Binder variants against a DUF4262 domain-containing protein

The target is a DUF4262 domain-containing protein from Actinomycetes.

Target sequence: MCWQCDHPGATRQDYLDELRGLVMKNGWAVQYVEADPPFAYTVGLSGAGLPELLITGLPPARSMLLLNEMAHYMVHEVEPAPGDTMTFPDGSGAEFVEVTHPDVHMGWAVAFRSGPIRGLQIAWRDERGHSPWCPDFNSGGRRQPVLGTRGPVDT

Starting minibinder sequence: GKLRFSVYFDGRRLNFEVDVDVEGHIDRDYELRRELYVTVNGRRHRVEITIFREKEQPYRFRVLVRIRDGERWYVYFLIVYLRR

Folding the sequences together gives this model.
């Protein structure tokens, strides 16, 4: 997912044109960022009045899989509320978290939208079912930054 | 055919069975929606089940189980194969 690495010398507008093509064809695009820890997010869901989806701390293939599954779910079913949970077909789970300051994290989605965006993070659980806010998450090893405040879960 | 699948909710295994008509929809995508209630640990929950099947994979079903608990939904994506 590094179009710009494959197109040295391309302008910002060249990439926005690429994103427009993907969104017109597929309904949304997925942007992966090779940071430490890495993160990924959708581009284009805002045009349908939906939040952009974001996921942190996963490799490209899994990030794309989960983002595409959830984008499809939102487009065809219903937008999850913060605090809702999802169990994916492989048995893994997640909780949805509203992203605080989505414009700070999802730069290409903001650039594409030309207006304010909302963000909804897929806060995935580890193999033992621990969420990133649990002290036992990933036995303390791998990080998953949570870019917002959890919704109500024990009200 | 009958699809059988299970989810774990609130410490309990919930079993579901839904009739599906593959032969009547073999040349097109298939969608089925069901609503029901279950009681788990003494509490009643609304359950919404959506079943999708693409014509290109006629025996592979994508199953969505949504369980209401308070003001939140617990959602389960399952891949279920129709056995013969």
């Amino acid at each position: 997912m590094c179009w710009q690495c494959d197109h040295p010398g391309a302008t910002r507008q060249d990439y926005l044109d690429e994103l427009r093509g993907l969104v017109m064809k597929n309904g949304w695009a997925v942007q992966y960022v090779e940071a430490d820890p890495p993160f990924a997010y959708t581009v284009g869901l805002s045009g349908a009045g939906l939040p952009e989806l974001l996921i942190t701390g996963l490799p490209p293939a899994r990030s794309m899989l989960l983002l595409n599954e959830m984008a499809h779910y939102m487009v065809h079913e219903v937008e999850p509320a913060p605090g809702d949970t999802m169990t994916f077909p492989d048995g893994s789970g997640a909780e949805f978290v509203e992203v605080t300051h989505p414009d700070v994290h999802m730069g290409w989605a903001v650039a594409f939208r030309s207006g304010p965006i909302r963000g909804l993070q897929i806060a995935w659980r580890d193999e033992r079912g621990h969420s990133p806010w649990c002290p036992d998450f990933n036995s303390g090893g791998r990080r998953q930054p949570v870019l917002g405040t959890r919704g109500p879960v024990d009200t | 055919g009958k699809l059988r699948f299970s989810v774990y909710f609130d410490g309990r295994r919930l079993n579901f069975e839904v009739d599906v008509d593959v032969e009547g929809h073999i040349d097109r995508d298939y969608e089925l929606r069901r609503e029901l209630y279950v009681t788990v640990n003494g509490r009643r929950h609304r359950v919404e089940i959506t079943i999708f099947r693409e014509k290109e994979q006629p025996y592979r079903f994508r199953v969505l189980v949504r369980i209401r608990d308070g003001e939140r939904w617990y959602v389960y994506f399952l891949i279920v194969y129709l056995r013969r």

All structures and outcomes here are computed predictions, and none rests on a binding measurement.

With the starting design as the baseline, the first candidate swaps R to M at binder position 62 and ranks worse. R62, on the binder's fifth strand, forms a salt bridge with E69 in a target helix. Methionine is long but uncharged, so losing that pairing is a plausible cause, although the variant cannot be placed on the target with confidence.

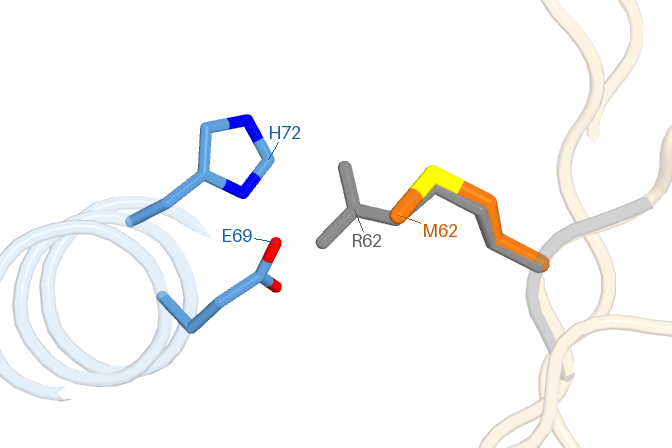
R to M at position 62, laid onto the baseline pose, with the old side chain in gray, the new one in orange and target E69 and H72 in blue. Only one of the repeated predictions is pictured each time, with dashes for its possible hydrogen bonds; some don't hold up in repeat predictions, and the text doesn't count them.

Swapping R to F at position 66 also ranks worse than the baseline. This fifth-strand arginine hydrogen-bonds to target Y73, which a phenylalanine side chain cannot do. The new pose is uncertain, but the result suggests that an aromatic ring is a poor substitute for the polar contact.

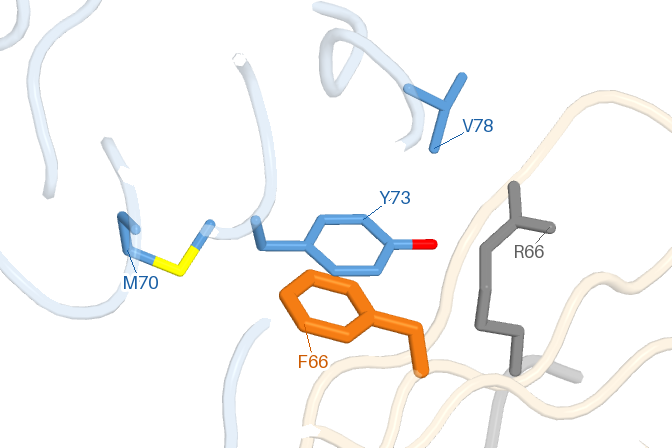
R to F at position 66, with target M70, Y73 and V78.

A candidate with R to D at position 72 is expected to be a weaker binder. R72, on the binder's sixth strand, lies against target G83 and P152. No reliable pose emerges with aspartate, which may be too short to reach them and brings a negative charge near target D84.

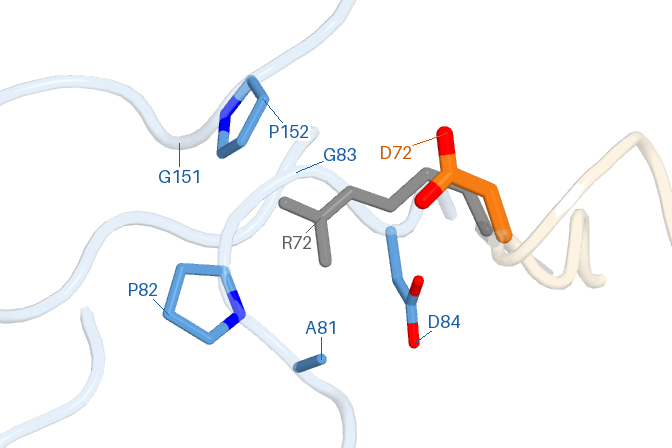
R to D at position 72, laid onto the baseline pose near target G83, D84 and P152.

At the same site, R to W at position 72 ranks worse too. Tryptophan offers plenty of surface to replace the arginine's contacts with target G83 and P152, yet the binder's placement becomes doubtful. Taken with aspartate, this suggests that flexibility or positive charge matters more here than bulk.

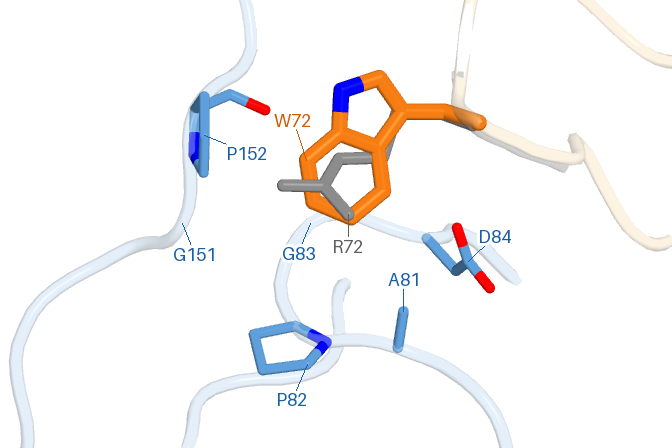
R to W at position 72, laid onto the baseline pose near target G83, D84 and P152.

The swap of V to E at position 75 gives a candidate expected to bind more weakly. Binder V75 rests on target M86 while its backbone hydrogen-bonds to that of target T85 and T87, pairing the sixth strand with a target strand. The variant has no dependable pose, probably because burying a charge beside methionine is costly.

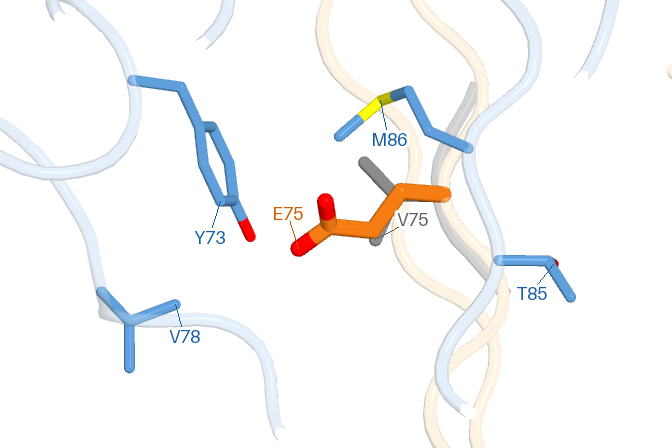
V to E at position 75, laid onto the baseline pose with target Y73, V78, T85 and M86.

With W to I at position 73, the design ranks worse. Binder W73, also on the sixth strand, covers target D84 and makes backbone hydrogen bonds with D84 and T85. Isoleucine could in principle keep those bonds, so the loss of the broad ring is the likelier cause, though the new contacts are unresolved.

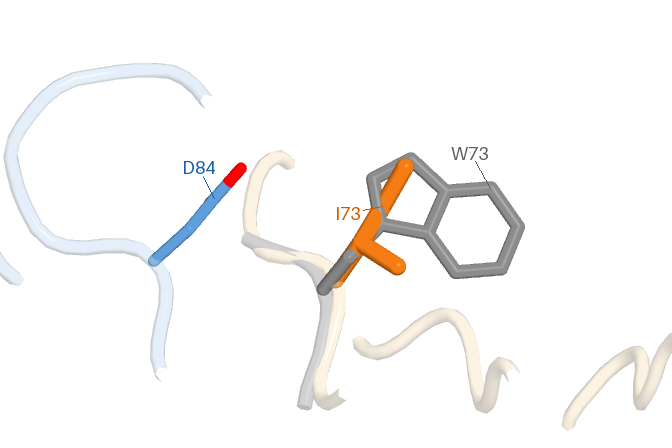
W to I at position 73, beside target D84.

Changing F to K at position 77 is expected to weaken binding. Binder F77 continues the backbone pairing at target T87 and sets its ring against target P89. The prediction does not settle on a bound arrangement for lysine, whose charged tip presumably suits this nonpolar contact poorly.

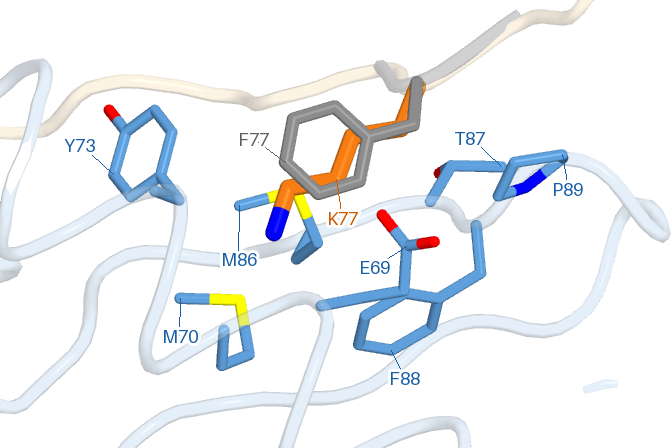
F to K at position 77, laid onto the baseline pose among target E69, Y73, M86, T87 and P89.

The candidate carrying Y to N at position 76 ranks worse. In the baseline, this sixth-strand tyrosine leans on target T87, and with asparagine the fit to the target is unclear. Asparagine is smaller and less inclined to form a strand, and either property could contribute.

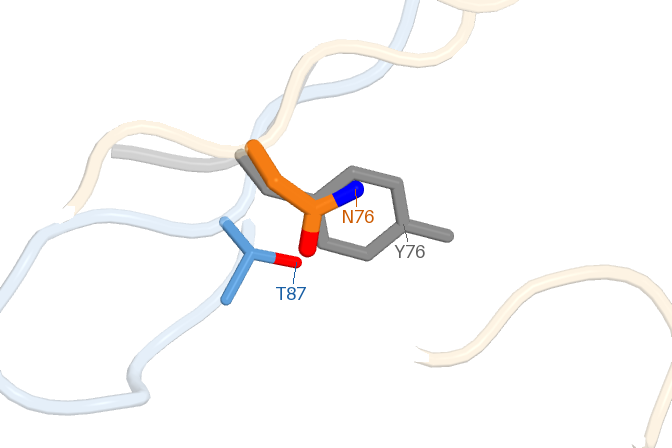
Y to N at position 76, beside target T87.

Back on the fifth strand, R to H at position 62 ranks worse and leaves the pose in doubt. Histidine is shorter than arginine and mostly neutral, making it an unlikely replacement in the salt bridge with target E69. Together with methionine, it points to a preference for reach combined with positive charge.

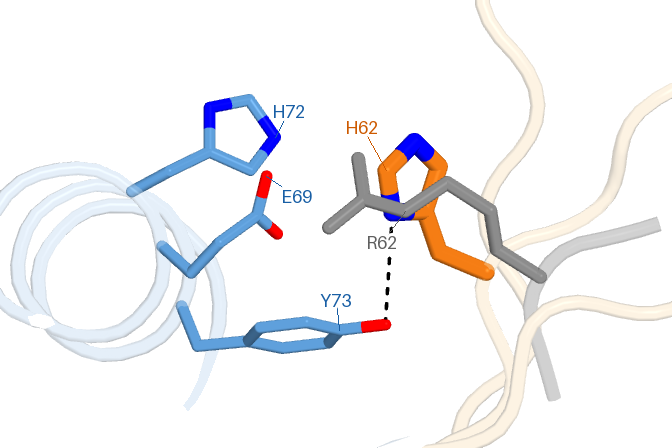
R to H at position 62, with target E69, H72 and Y73.

Swapping F to L at position 77 ranks better, and this candidate becomes the baseline. Leucine keeps both the backbone pairing with target T87 and the contact with target P89, so the contacts alone do not explain the gain. A smaller side chain that is still hydrophobic may fit more easily between the target's strand and helix.

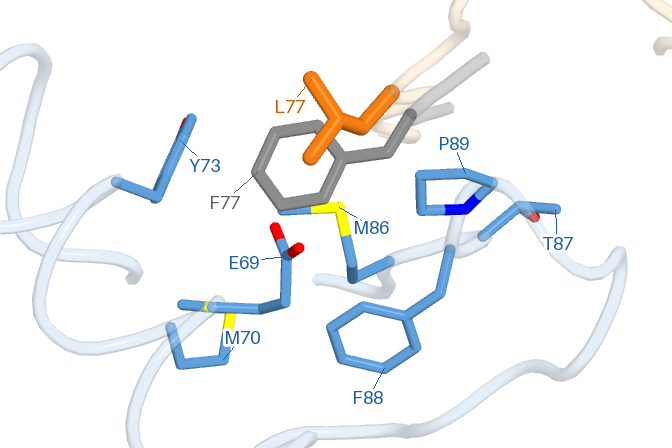
F to L at position 77, among target E69, Y73, M86, T87 and P89.

Against that new baseline, L to Q at position 77 ranks far worse. Where leucine pairs with target T87 and touches P89, glutamine yields no trustworthy placement. The two are broadly similar in size, so polarity is the likely problem, in line with the lysine result. L77 stays.

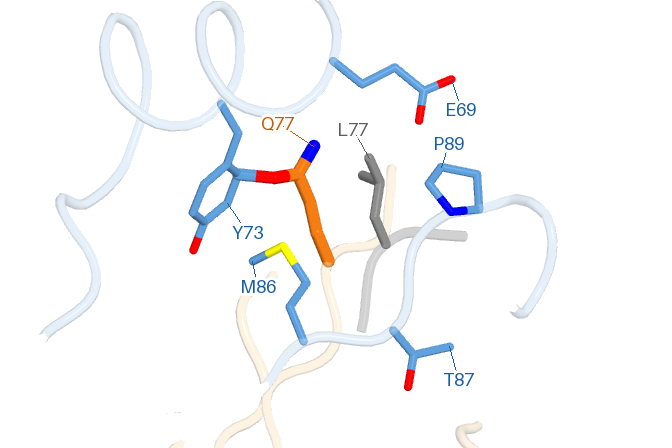
L to Q at position 77, among target E69, Y73, M86, T87 and P89.

A candidate with V to I at position 75 is expected to be a stronger binder, and the swap is carried forward alongside L77. In this background both valine and isoleucine touch target Y73 and M86 and pair with the backbone of target T85 and T87. Isoleucine keeps the branched shape that favors strands, and its extra carbon may fill the space more fully. Elsewhere, binder R72 comes near the like charge of target R125, which is unlikely to help.

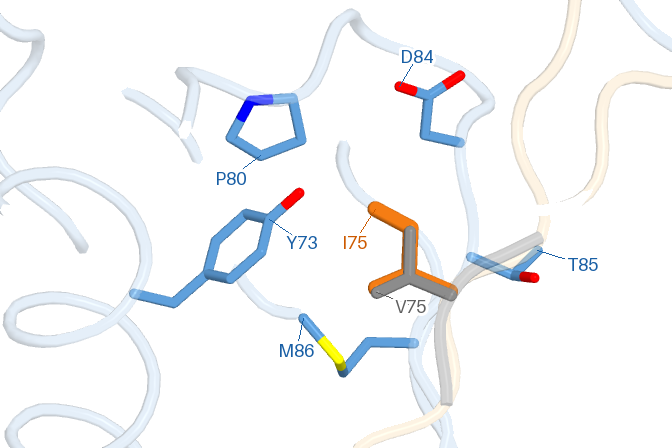
V to I at position 75, with target Y73, P80, D84, T85 and M86.

Repeated on the baseline that holds I75 and L77, Y to N at position 76 again ranks worse. This time the contacts can be compared: tyrosine lies against target T87, whereas asparagine only grazes it. That supports lost packing as part of the cost.

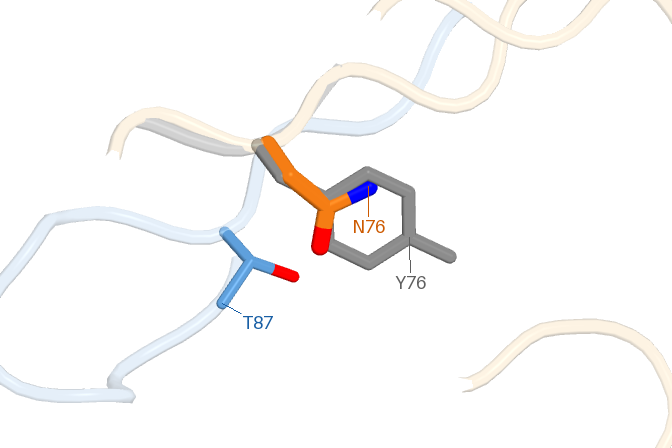
Y to N at position 76 in the binder carrying I75 and L77, beside target T87.

The swap of Y to T at position 76 is also expected to give a weaker binder. Threonine suits strands and still contacts target T87, and a like-charge approach between binder D69 and target D154 disappears, so the contacts do not account for the drop. Both replacements at this position are small, which suggests that tyrosine's larger surface matters.

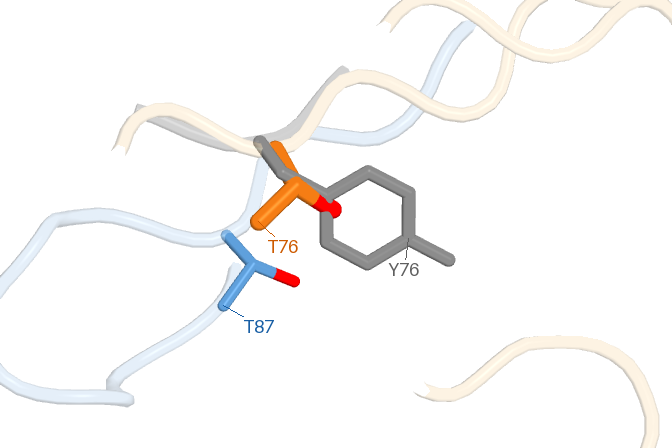
Y to T at position 76, beside target T87.

With I to P at position 75, the candidate ranks far worse and has no well-defined pose. Binder I75 sits in the middle of the strand pairing, bonded to target T85 and T87 and nestled against target Y73 and M86. Proline lacks a backbone amide hydrogen and distorts strands, so it probably disrupts the pairing and the packing together.

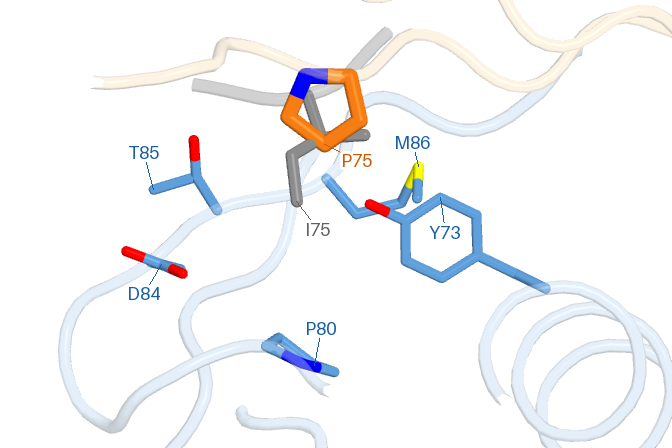
I to P at position 75, with target Y73, P80, D84, T85 and M86.

Changing I to T at position 79 is expected to make a much weaker binder. I79, farther along the binder's sixth strand, presses against target P89. Threonine keeps the branching but is smaller and polar. Its contacts cannot be read reliably, but the size of the loss suggests that hydrophobic cover of this proline is important.

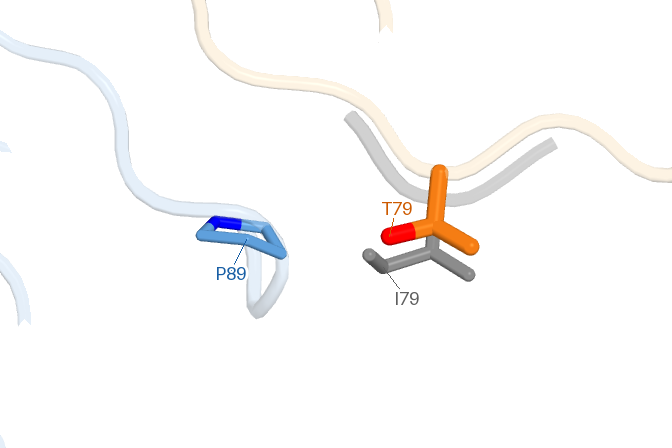
I to T at position 79, beside target P89.

A swap of R to K at position 72 ranks about the same, and the baseline keeps arginine. Here binder R72 lies on target G83, hydrogen-bonds to its backbone and forms a salt bridge with target E95, but it also sits near the positive target residues R125 and R150. Lysine simply rests against target G83 and D154. Lost attractions and relieved repulsions may cancel, and either long, positive side chain appears acceptable.

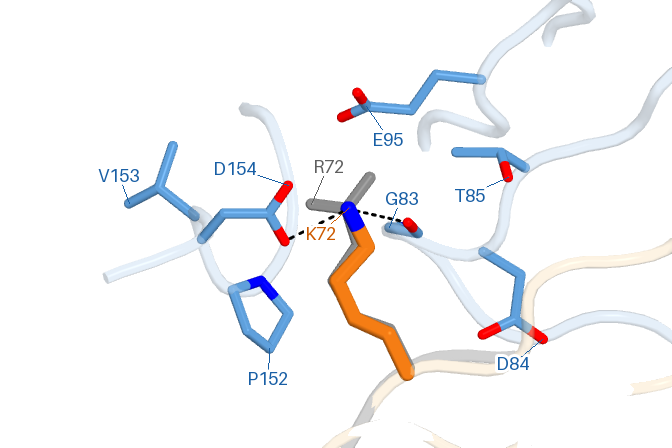
R to K at position 72, with target G83, E95, P152 and D154 among the residues drawn.

The candidate with L to T at position 64 ranks far better and becomes the baseline. On the fifth strand, leucine touches Y73 and E77 of the target helix. Threonine keeps both contacts and adds a hydrogen bond to target E77, plausibly giving that carboxylate a more suitable neighbor. Binder T50 also comes into contact with target E77, binder R62 with target H72, and binder L77 with target Y73, which suggests that the smaller side chain lets the sheet settle closer to the helix.

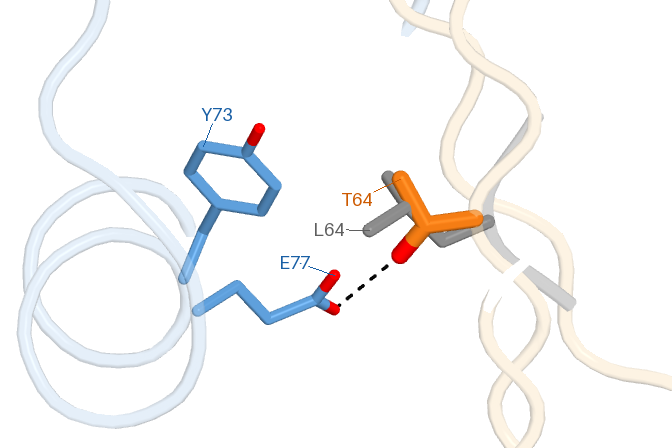
L to T at position 64, with target Y73 and E77.

The best design overall combines L to T at position 64, V to I at position 75 and F to L at position 77. It ranks far better than the starting design, and its interface is predicted with confidence.

Final sequence: GKLRFSVYFDGRRLNFEVDVDVEGHIDRDYELRRELYVTVNGRRHRVEITIFREKEQPYRFRVTVRIRDGERWYIYLLIVYLRR

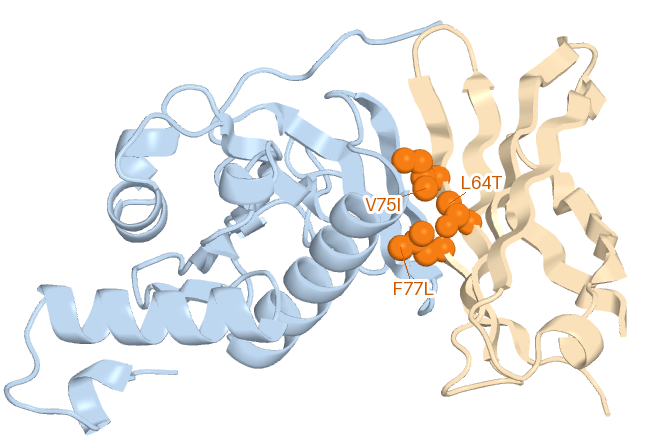
The whole final complex, with the target in pale blue, the binder in pale orange and the side chains that differ from the start as orange spheres.

For this target, the predictions favor a binder strand whose backbone at positions 73, 75 and 77 pairs with target T85 and T87, and whose hydrophobic side chains cover target Y73, M86 and P89. Isoleucine is preferred to valine at position 75, leucine to phenylalanine at 77, and isoleucine to threonine at 79. Large aromatic residues are favored at binder positions 73 and 76, over target D84 and T87 respectively. Binder Y74 also contacts target T85, but no candidate varies it.

Toward the target helix, the predictions favor more polar side chains: a small hydrogen-bonding threonine at position 64 for target E77, arginine at 66 for target Y73, and arginine at 62. Binder R62 pairs with target E69 in the starting design but lies against target H72 in the final one, so its value may extend beyond the salt bridge. Position 72, near target G83, does best with a long, positive side chain, either arginine or lysine.

The largest predicted losses come from proline at binder position 75, glutamine at 77 and threonine at 79. The predictions also argue against glutamate at 75, lysine at 77, smaller side chains at 73 or 76, aspartate or tryptophan at 72, and the tested replacements for arginine at 62 and 66.